How does an antibody grip a surface where acidic and basic side chains lie among small nonpolar residues and exposed backbone? A charge that suits one neighbour may repel the next, and a side chain large enough to fill one gap may crowd another. That is the problem posed by our target, a bacterial DUF7336 domain-containing protein.

The target sequence is: MNTVFLLHHVHEFDDGHEDVKLIGVFSTEAFARAAQQKVADLPGFRERPAGFSIDEHQVDDHIGWLEGYVTIQQVGE

Our starting binder is an antibody Fv: VH: QVQLVESGGGLVKPGGSLRLSCAASGFTFSYYYMTWIRQAPGQGLEWVSYIGPTGGYTYYADSVKGRFTISRDNAKNSLFLQMNSLRVEDTAVYYCARFDPITQEMVWGQGTTVTVSS VL: DIQMTQSPSSLSASVGDRVTITCRASQSIRRYLNWYQQKPGKAPKLLIYAASKLDSGVPSRFSGSGSGTDFTLTISSLQPEDFATYYCQQLYDAKSWTFGQGTRLEIK

Predicted structure:
């Protein structure tokens, strides 16, 4: 299988921080949707109905950071 | 094609009751929040009620609490609004709408008209 | 319920004009605000969600900004098909999804 679907929920709070939950990883978008339906009315999730997302990812296809990185460490970053 | 078709509107006297229906097709109904929104003649949009995907949790505008009941039948792809103790100020076009919690898209029906008058 | 107040209630503008419509919430709604367009005789259509994200297929001349209590919908260059009534809606309070009273945009 070359593609998976990640279901997340984001609960944004008044102080600006976010509680991000990975609900599950699924082989199809339909399975991710079924999972969203199962949790949507549960405590917490029902308080932020617009917080769900499904993101498609290719397994083993993407390698980030191909140019490396530079750490910039300065006082007061 | 996603479709939402409202029905059950009509003329009713104050104190009466009506039951609105919304038939959904072209999508998996049970994935979505469903909502009723109304628009009085010449006025803006007023949110009335919504119901979660399982039907387990419902929410109402203060103006209709205790008088209106939203419900859904996921096996029949249908949304309902039972409206009791109707008042003249409930006169409006009532829209059924689908809210997608994943894409945040809102899809609207064409509306059904409720007229409450003596 | 969270009150949503739009301004102006109506305005007239010419094709090509930059148009700005505002929406104010009675308490912070963070970025949980949608914008809708409604043409006469039609149901409303989603334009903007999460205060600033364009819905699929919406022209890039539409933009949204703001967070907290003050929000703005901007049309950068008005087209003839843009005259309509525009509504904001908050989806922050799980107990209600209230709308602003609307802004009617007319073409001169």

Every structure and binding outcome here comes from prediction, and nothing has been measured. Residues are numbered sequentially along each chain, without an antibody numbering scheme. At each step a script mutates the best design so far, which we call the baseline.

## Step 1: Heavy-chain 102 and 104

We begin in CDR-H3, changing heavy-chain Ile102 to His and Gln104 to Asp. Predicted binding is weaker. The isoleucine lies against the target's Arg33, Gln36, Phe52, Ser53 and Ile54, bridging a helix and a strand. Histidine gains a backbone hydrogen bond to Ile54 but, of that set, touches only Ser53 and Ile54. Asp104 meanwhile loses glutamine's hydrogen bond to the target's Ala50 backbone. Either loss could matter.

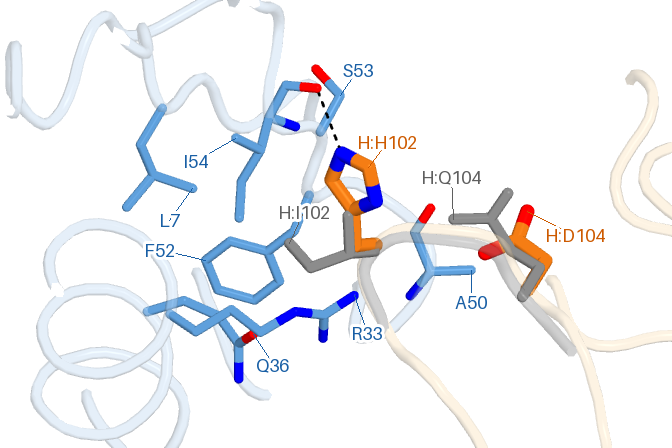
Heavy-chain Ile102 to His and Gln104 to Asp near target Arg33, Ala50 and Ile54, with old side chains gray, new ones orange and target residues blue. Dashes in these pictures mark polar contacts in a single prediction; the text follows the consensus of the predictions, so the two can differ.

## Step 2: Heavy-chain 102

Heavy-chain Ile102 to Glu, on its own, also weakens predicted binding. Glutamate forms a salt bridge with the target's Arg33 and a hydrogen bond to the Ile54 backbone, yet gives up Gln36 and Phe52. It seems that new polar bonds cannot repay the loss of a branched, nonpolar side chain that fits this spot.

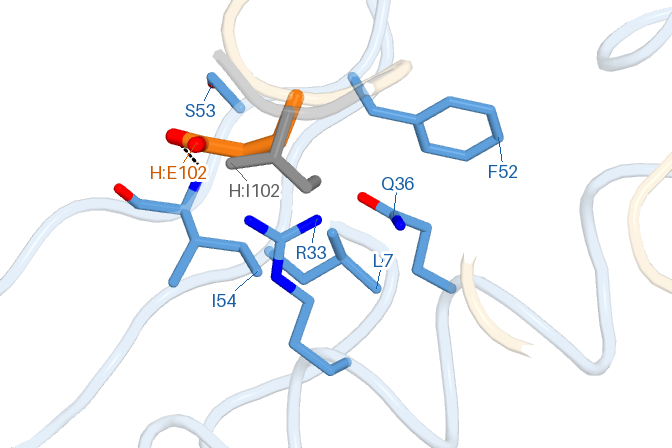
Heavy-chain Ile102 to Glu among target Arg33, Gln36, Phe52 and Ile54.

## Step 3: Heavy-chain 52

In CDR-H2 we take heavy-chain Gly52 to Asp, and predicted binding becomes much weaker. Glycine only grazes the target's Asp41, whereas aspartate puts a second negative charge beside it. The backbone hydrogen bonds from heavy-chain Thr54 to Asp41 and from heavy-chain Tyr31 to the target's Gln36 disappear. Repulsion and crowding are both plausible causes.

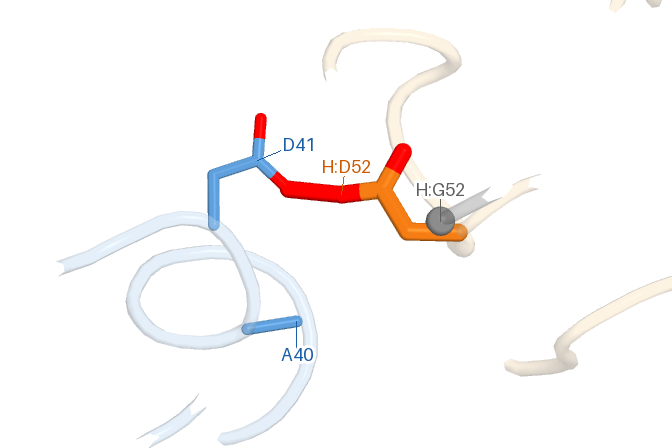
Heavy-chain Gly52 to Asp beside target Ala40 and Asp41.

## Step 4: Heavy-chain 33 and 54

Next come heavy-chain Tyr33 to Trp and Thr54 to Ser. The result is weaker predicted binding. Tryptophan keeps the contact with the target's Pro49 and adds Arg46. Serine preserves the hydrogen bonds to Asp41 but, lacking threonine's methyl group, no longer rests against it. The neighbouring loop backbone gains bonds to Asp41, while heavy-chain Tyr57 loses its bond to Arg46 and Ile102 leaves Gln36. These mixed changes do not single out a cause.

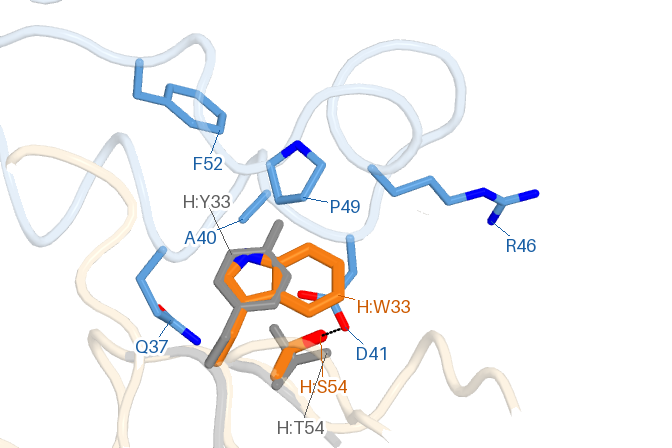
Heavy-chain Tyr33 to Trp and Thr54 to Ser near target Asp41, Arg46 and Pro49.

## Step 5: Heavy-chain 31 and light-chain 92

With heavy-chain Tyr31 to Thr and light-chain Tyr92 to Arg, the prediction is for weaker binding. Tyr31, in CDR-H1, lies along the target's Arg33 and hydrogen-bonds with Ala30 and Gln36; threonine merely brushes Gln37. In CDR-L3, Arg92 replaces a hydrogen bond to the target's Asp14 with a salt bridge and reaches the backbone of Glu12 and Phe13. It also sits close to the like-charged Arg48. Those gains may be outweighed by repulsion, the missing heavy-chain ring, or both.

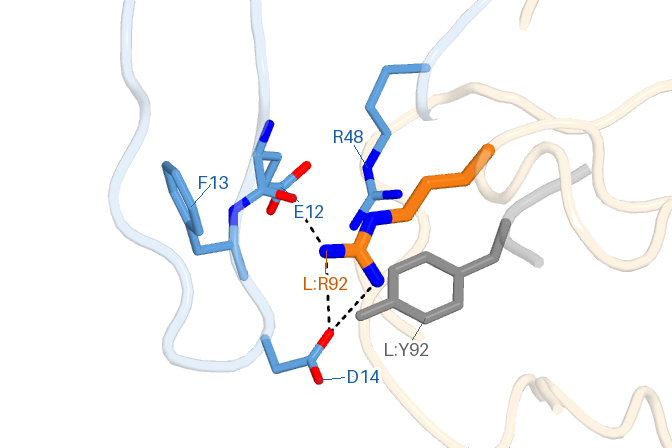
Light-chain Tyr92 to Arg among target Glu12, Phe13, Asp14 and Arg48.

## Step 6: Heavy-chain 31 and light-chain 92

At the same positions, heavy-chain Tyr31 to Asn and light-chain Tyr92 to Phe leave predicted binding weaker than the baseline. Asparagine makes only glancing contact with the target helix. Phenylalanine, having no hydroxyl, drops the bond to the target's Asp14 but lies against Glu12 and Arg48. This step and the previous one both remove Tyr31, which suggests that its ring matters, though neither tests it alone.

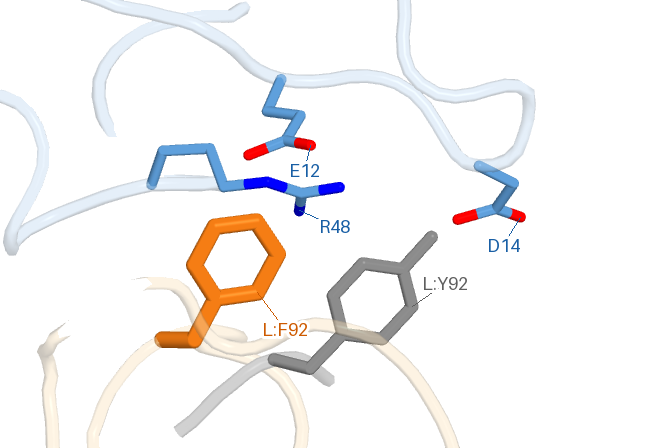
Light-chain Tyr92 to Phe near target Glu12, Asp14 and Arg48.

## Step 7: Heavy-chain 31 and 52

Now we change heavy-chain Tyr31 to Leu and Gly52 to His. Predicted binding is far weaker. Leucine touches the target's Arg33 and Gln37 without tyrosine's hydrogen bonds. Histidine bonds to Asp41, but heavy-chain Pro53 comes off the target's Ala40, and Thr54 again loses its backbone bond to Asp41. Since both aspartate and histidine at 52 accompany that loss, the loop may simply need glycine's lack of bulk.

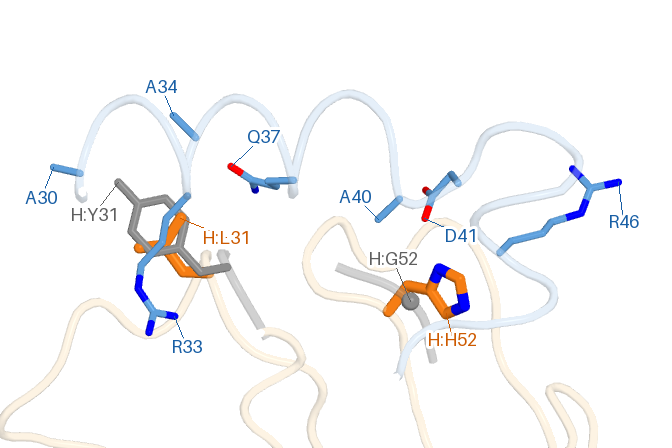
Heavy-chain Tyr31 to Leu and Gly52 to His near target Arg33, Gln37, Ala40 and Asp41.

## Step 8: Heavy-chain 57 and 102

Heavy-chain Tyr57 to Gly together with Ile102 to Arg gives much weaker predicted binding. The complex cannot be placed reliably, so we have no new contacts to read. Glycine removes a ring that covered the target's Asp41 and Arg46, and arginine would bring positive charge near its Arg33, but those explanations remain guesses.

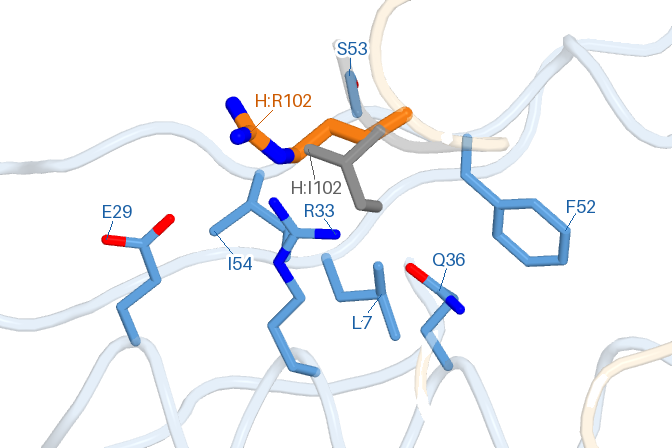
Heavy-chain Ile102 to Arg with target Arg33, Gln36, Phe52 and Ile54.

## Step 9: Heavy-chain 100

When heavy-chain Asp100 goes to Ser, binding is predicted to be weaker. Aspartate forms a salt bridge with the target's Arg33, which the short, neutral serine hardly reaches. The charge pair is probably doing useful work. Compare step 2: an acid facing Arg33 appears welcome at 100, but not in place of the isoleucine at 102.

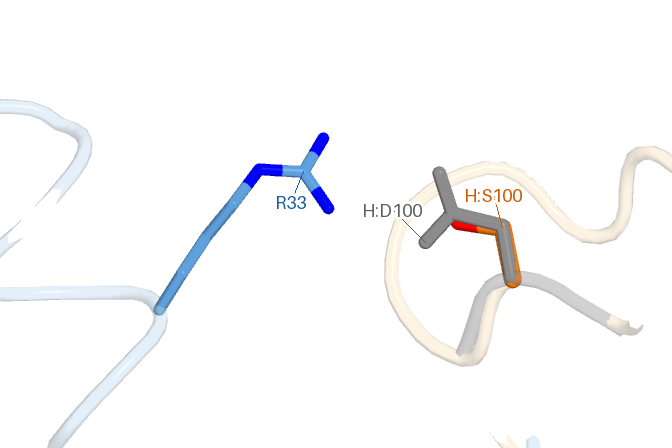
Heavy-chain Asp100 to Ser beside target Arg33.

## Step 10: Light-chain 30

In CDR-L1 we change light-chain Arg30 to Trp. Predicted binding is stronger, and this becomes the baseline. Despite the acids nearby, arginine only skimmed the target's Glu12, Phe13 and Gly16. Tryptophan settles against Glu12, Gly16 and His17, and light-chain Tyr32 gains a hydrogen bond to Glu12. A broad, rigid ring probably covers this patch better than a flexible charged chain, especially where glycine leaves the backbone exposed.

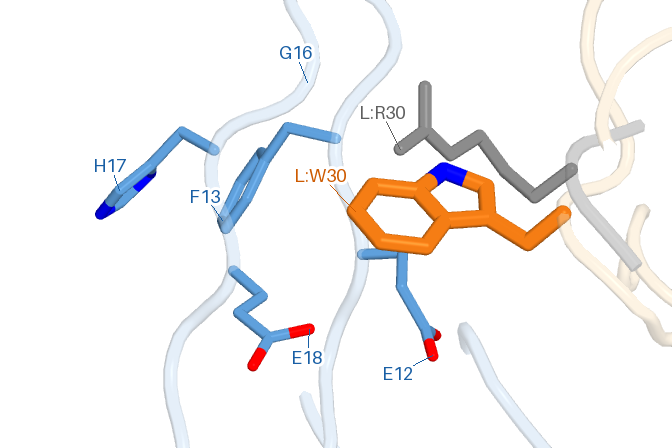
Light-chain Arg30 to Trp near target Glu12, Gly16 and His17, with the old binder laid onto the new pose.

## Step 11: Heavy-chain 53 and 102

Keeping Trp30, we add heavy-chain Pro53 to Tyr and Ile102 to Asp. This pair makes predicted binding much weaker. Tyrosine extends proline's contact with the target's Ala40 to Gln36 and Gln37. Aspartate pairs with Arg33, bonds to Gln36 and still touches the strand. However, heavy-chain Thr54 loses its hydrogen bonds to the target's Asp41. A displaced CDR-H2 and a charge in a spot suited to isoleucine could each contribute.

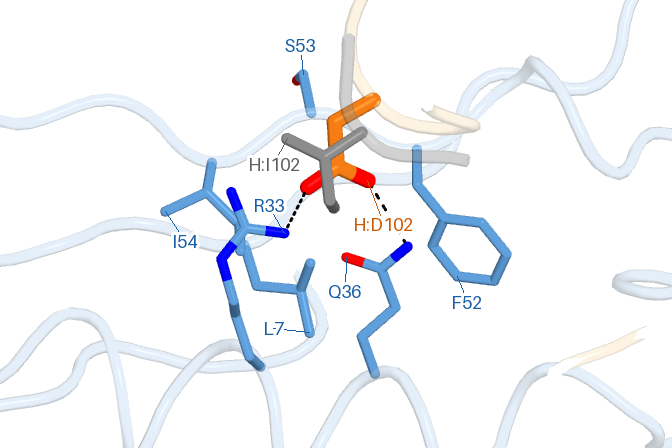
Heavy-chain Ile102 to Asp among target Arg33, Gln36, Phe52 and Ile54.

## Step 12: Heavy-chain 55 and light-chain 30

Here the mutations are heavy-chain Gly55 to Lys and light-chain Trp30 to Met, and predicted binding weakens. Lysine, like the glycine before it, scarcely meets the target's Asp41, so no salt bridge results. Methionine holds Glu12 but lets go of Gly16 and His17, and light-chain Tyr32 loses its hold on Glu12. This fits the idea that position 30 benefits from a wide ring, although the lysine may share responsibility.

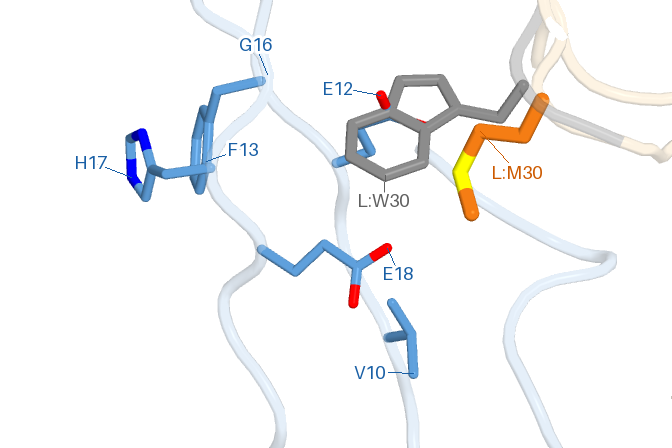
Light-chain Trp30 to Met near target Glu12, Gly16 and His17.

## Step 13: Heavy-chain 58 and light-chain 92

We pair heavy-chain Thr58 to Ser with light-chain Tyr92 to Phe. The design is predicted to bind more strongly, so both mutations join the baseline. Neither residue at 58 makes lasting contact with the target. At 92, tyrosine's hydrogen bonds to the target's Glu12, Asp14 and Arg48 give way to a ring resting on Glu12 and Arg48. The contacts do not readily explain the gain, and we cannot credit either mutation alone. Recall that Phe92 also appeared in step 6, with a different partner and baseline and the opposite outcome.

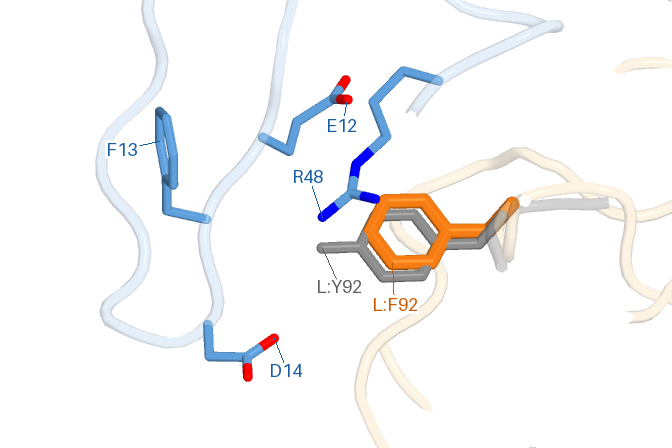
Light-chain Tyr92 to Phe with target Glu12, Phe13, Asp14 and Arg48.

## Step 14: Heavy-chain 104 and light-chain 92

After heavy-chain Gln104 to Leu and light-chain Phe92 to Trp, predicted binding is far weaker. Leucine touches the target's Ala50, as glutamine does in this baseline, but its side chain cannot hydrogen-bond. Tryptophan keeps Arg48 and loses Glu12. Heavy-chain Tyr31 and Ile102 also lose their links to the target's Gln36, hinting that the mutations shift the wider fit.

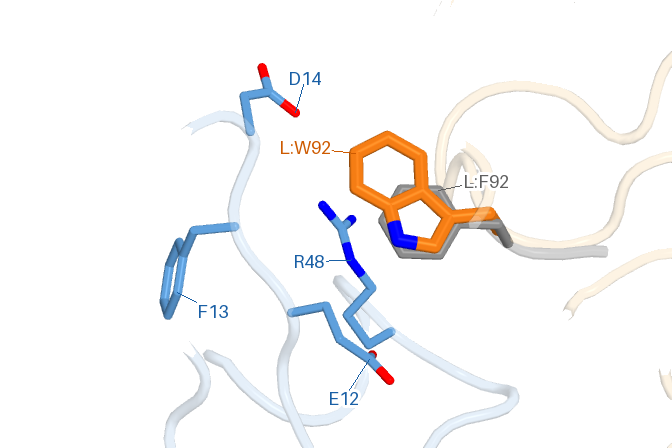
Light-chain Phe92 to Trp near target Glu12 and Arg48.

## Step 15: Heavy-chain 59 and 104

Changing heavy-chain Tyr59 to Glu and Gln104 to Lys yields stronger predicted binding, and we keep both. Tyr59 only grazed the target's Arg46, and glutamate makes no persistent contact. Lysine stays against Ala50 and hydrogen-bonds to the backbone of Ala50 and Phe52. Its amino group suits backbone carbonyls, to which neither aspartate nor leucine can donate through its side chain. Heavy-chain Gly56 also gains a backbone bond to the target's Asp41, while Tyr57 loses its bond to Arg46. Lysine offers the more visible explanation, but it is never tested alone.

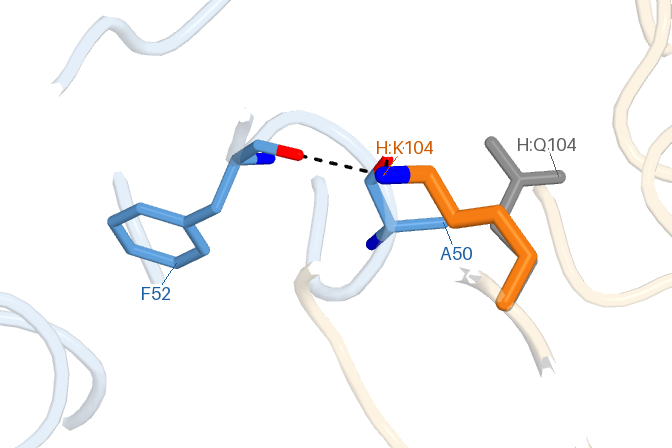
Heavy-chain Gln104 to Lys beside target Ala50 and Phe52.

## The resulting design

This last baseline is the best design overall. It carries heavy-chain Ser58, Glu59 and Lys104 with light-chain Trp30 and Phe92. Its interface is confidently modelled, and its predicted binding is much stronger than at the start.

Its sequence is: VH: QVQLVESGGGLVKPGGSLRLSCAASGFTFSYYYMTWIRQAPGQGLEWVSYIGPTGGYSEYADSVKGRFTISRDNAKNSLFLQMNSLRVEDTAVYYCARFDPITKEMVWGQGTTVTVSS VL: DIQMTQSPSSLSASVGDRVTITCRASQSIWRYLNWYQQKPGKAPKLLIYAASKLDSGVPSRFSGSGSGTDFTLTISSLQPEDFATYYCQQLFDAKSWTFGQGTRLEIK

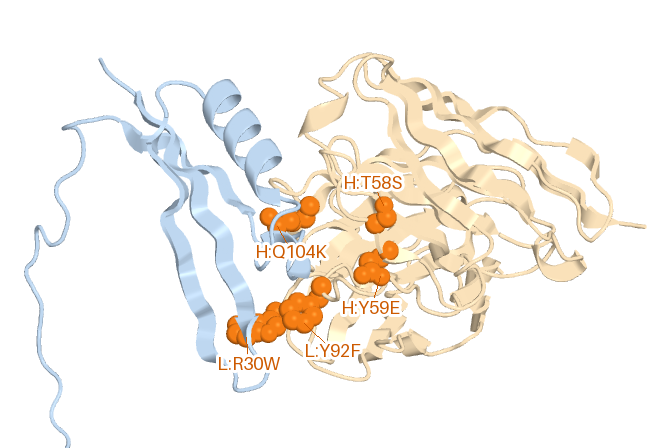
The final complex, with the target pale blue, the binder pale orange and side chains that differ from the start as orange spheres.

So what does this target want? On the heavy chain, the predictions favor nonpolar Ile102 between the target's Arg33 and Phe52, with Asp100 supplying the salt bridge to Arg33. Around the target's Asp41 they favor a compact CDR-H2, with glycine at 52 and Thr54 free to hydrogen-bond. With less certainty, they favor tyrosines at heavy-chain 31 and 57 and a long hydrogen-bond donor at 104, facing the target backbone.

On the light chain, they favor a broad aromatic ring at 30, over the target's Glu12 and Gly16. Phenylalanine at 92 fits against Glu12 and Arg48, though its own contribution is unresolved.

The predictions argue against polar or charged replacements for heavy-chain Ile102, any added bulk or negative charge at heavy-chain 52, and new contacts that come at the cost of the loop's hold on the target's Asp41.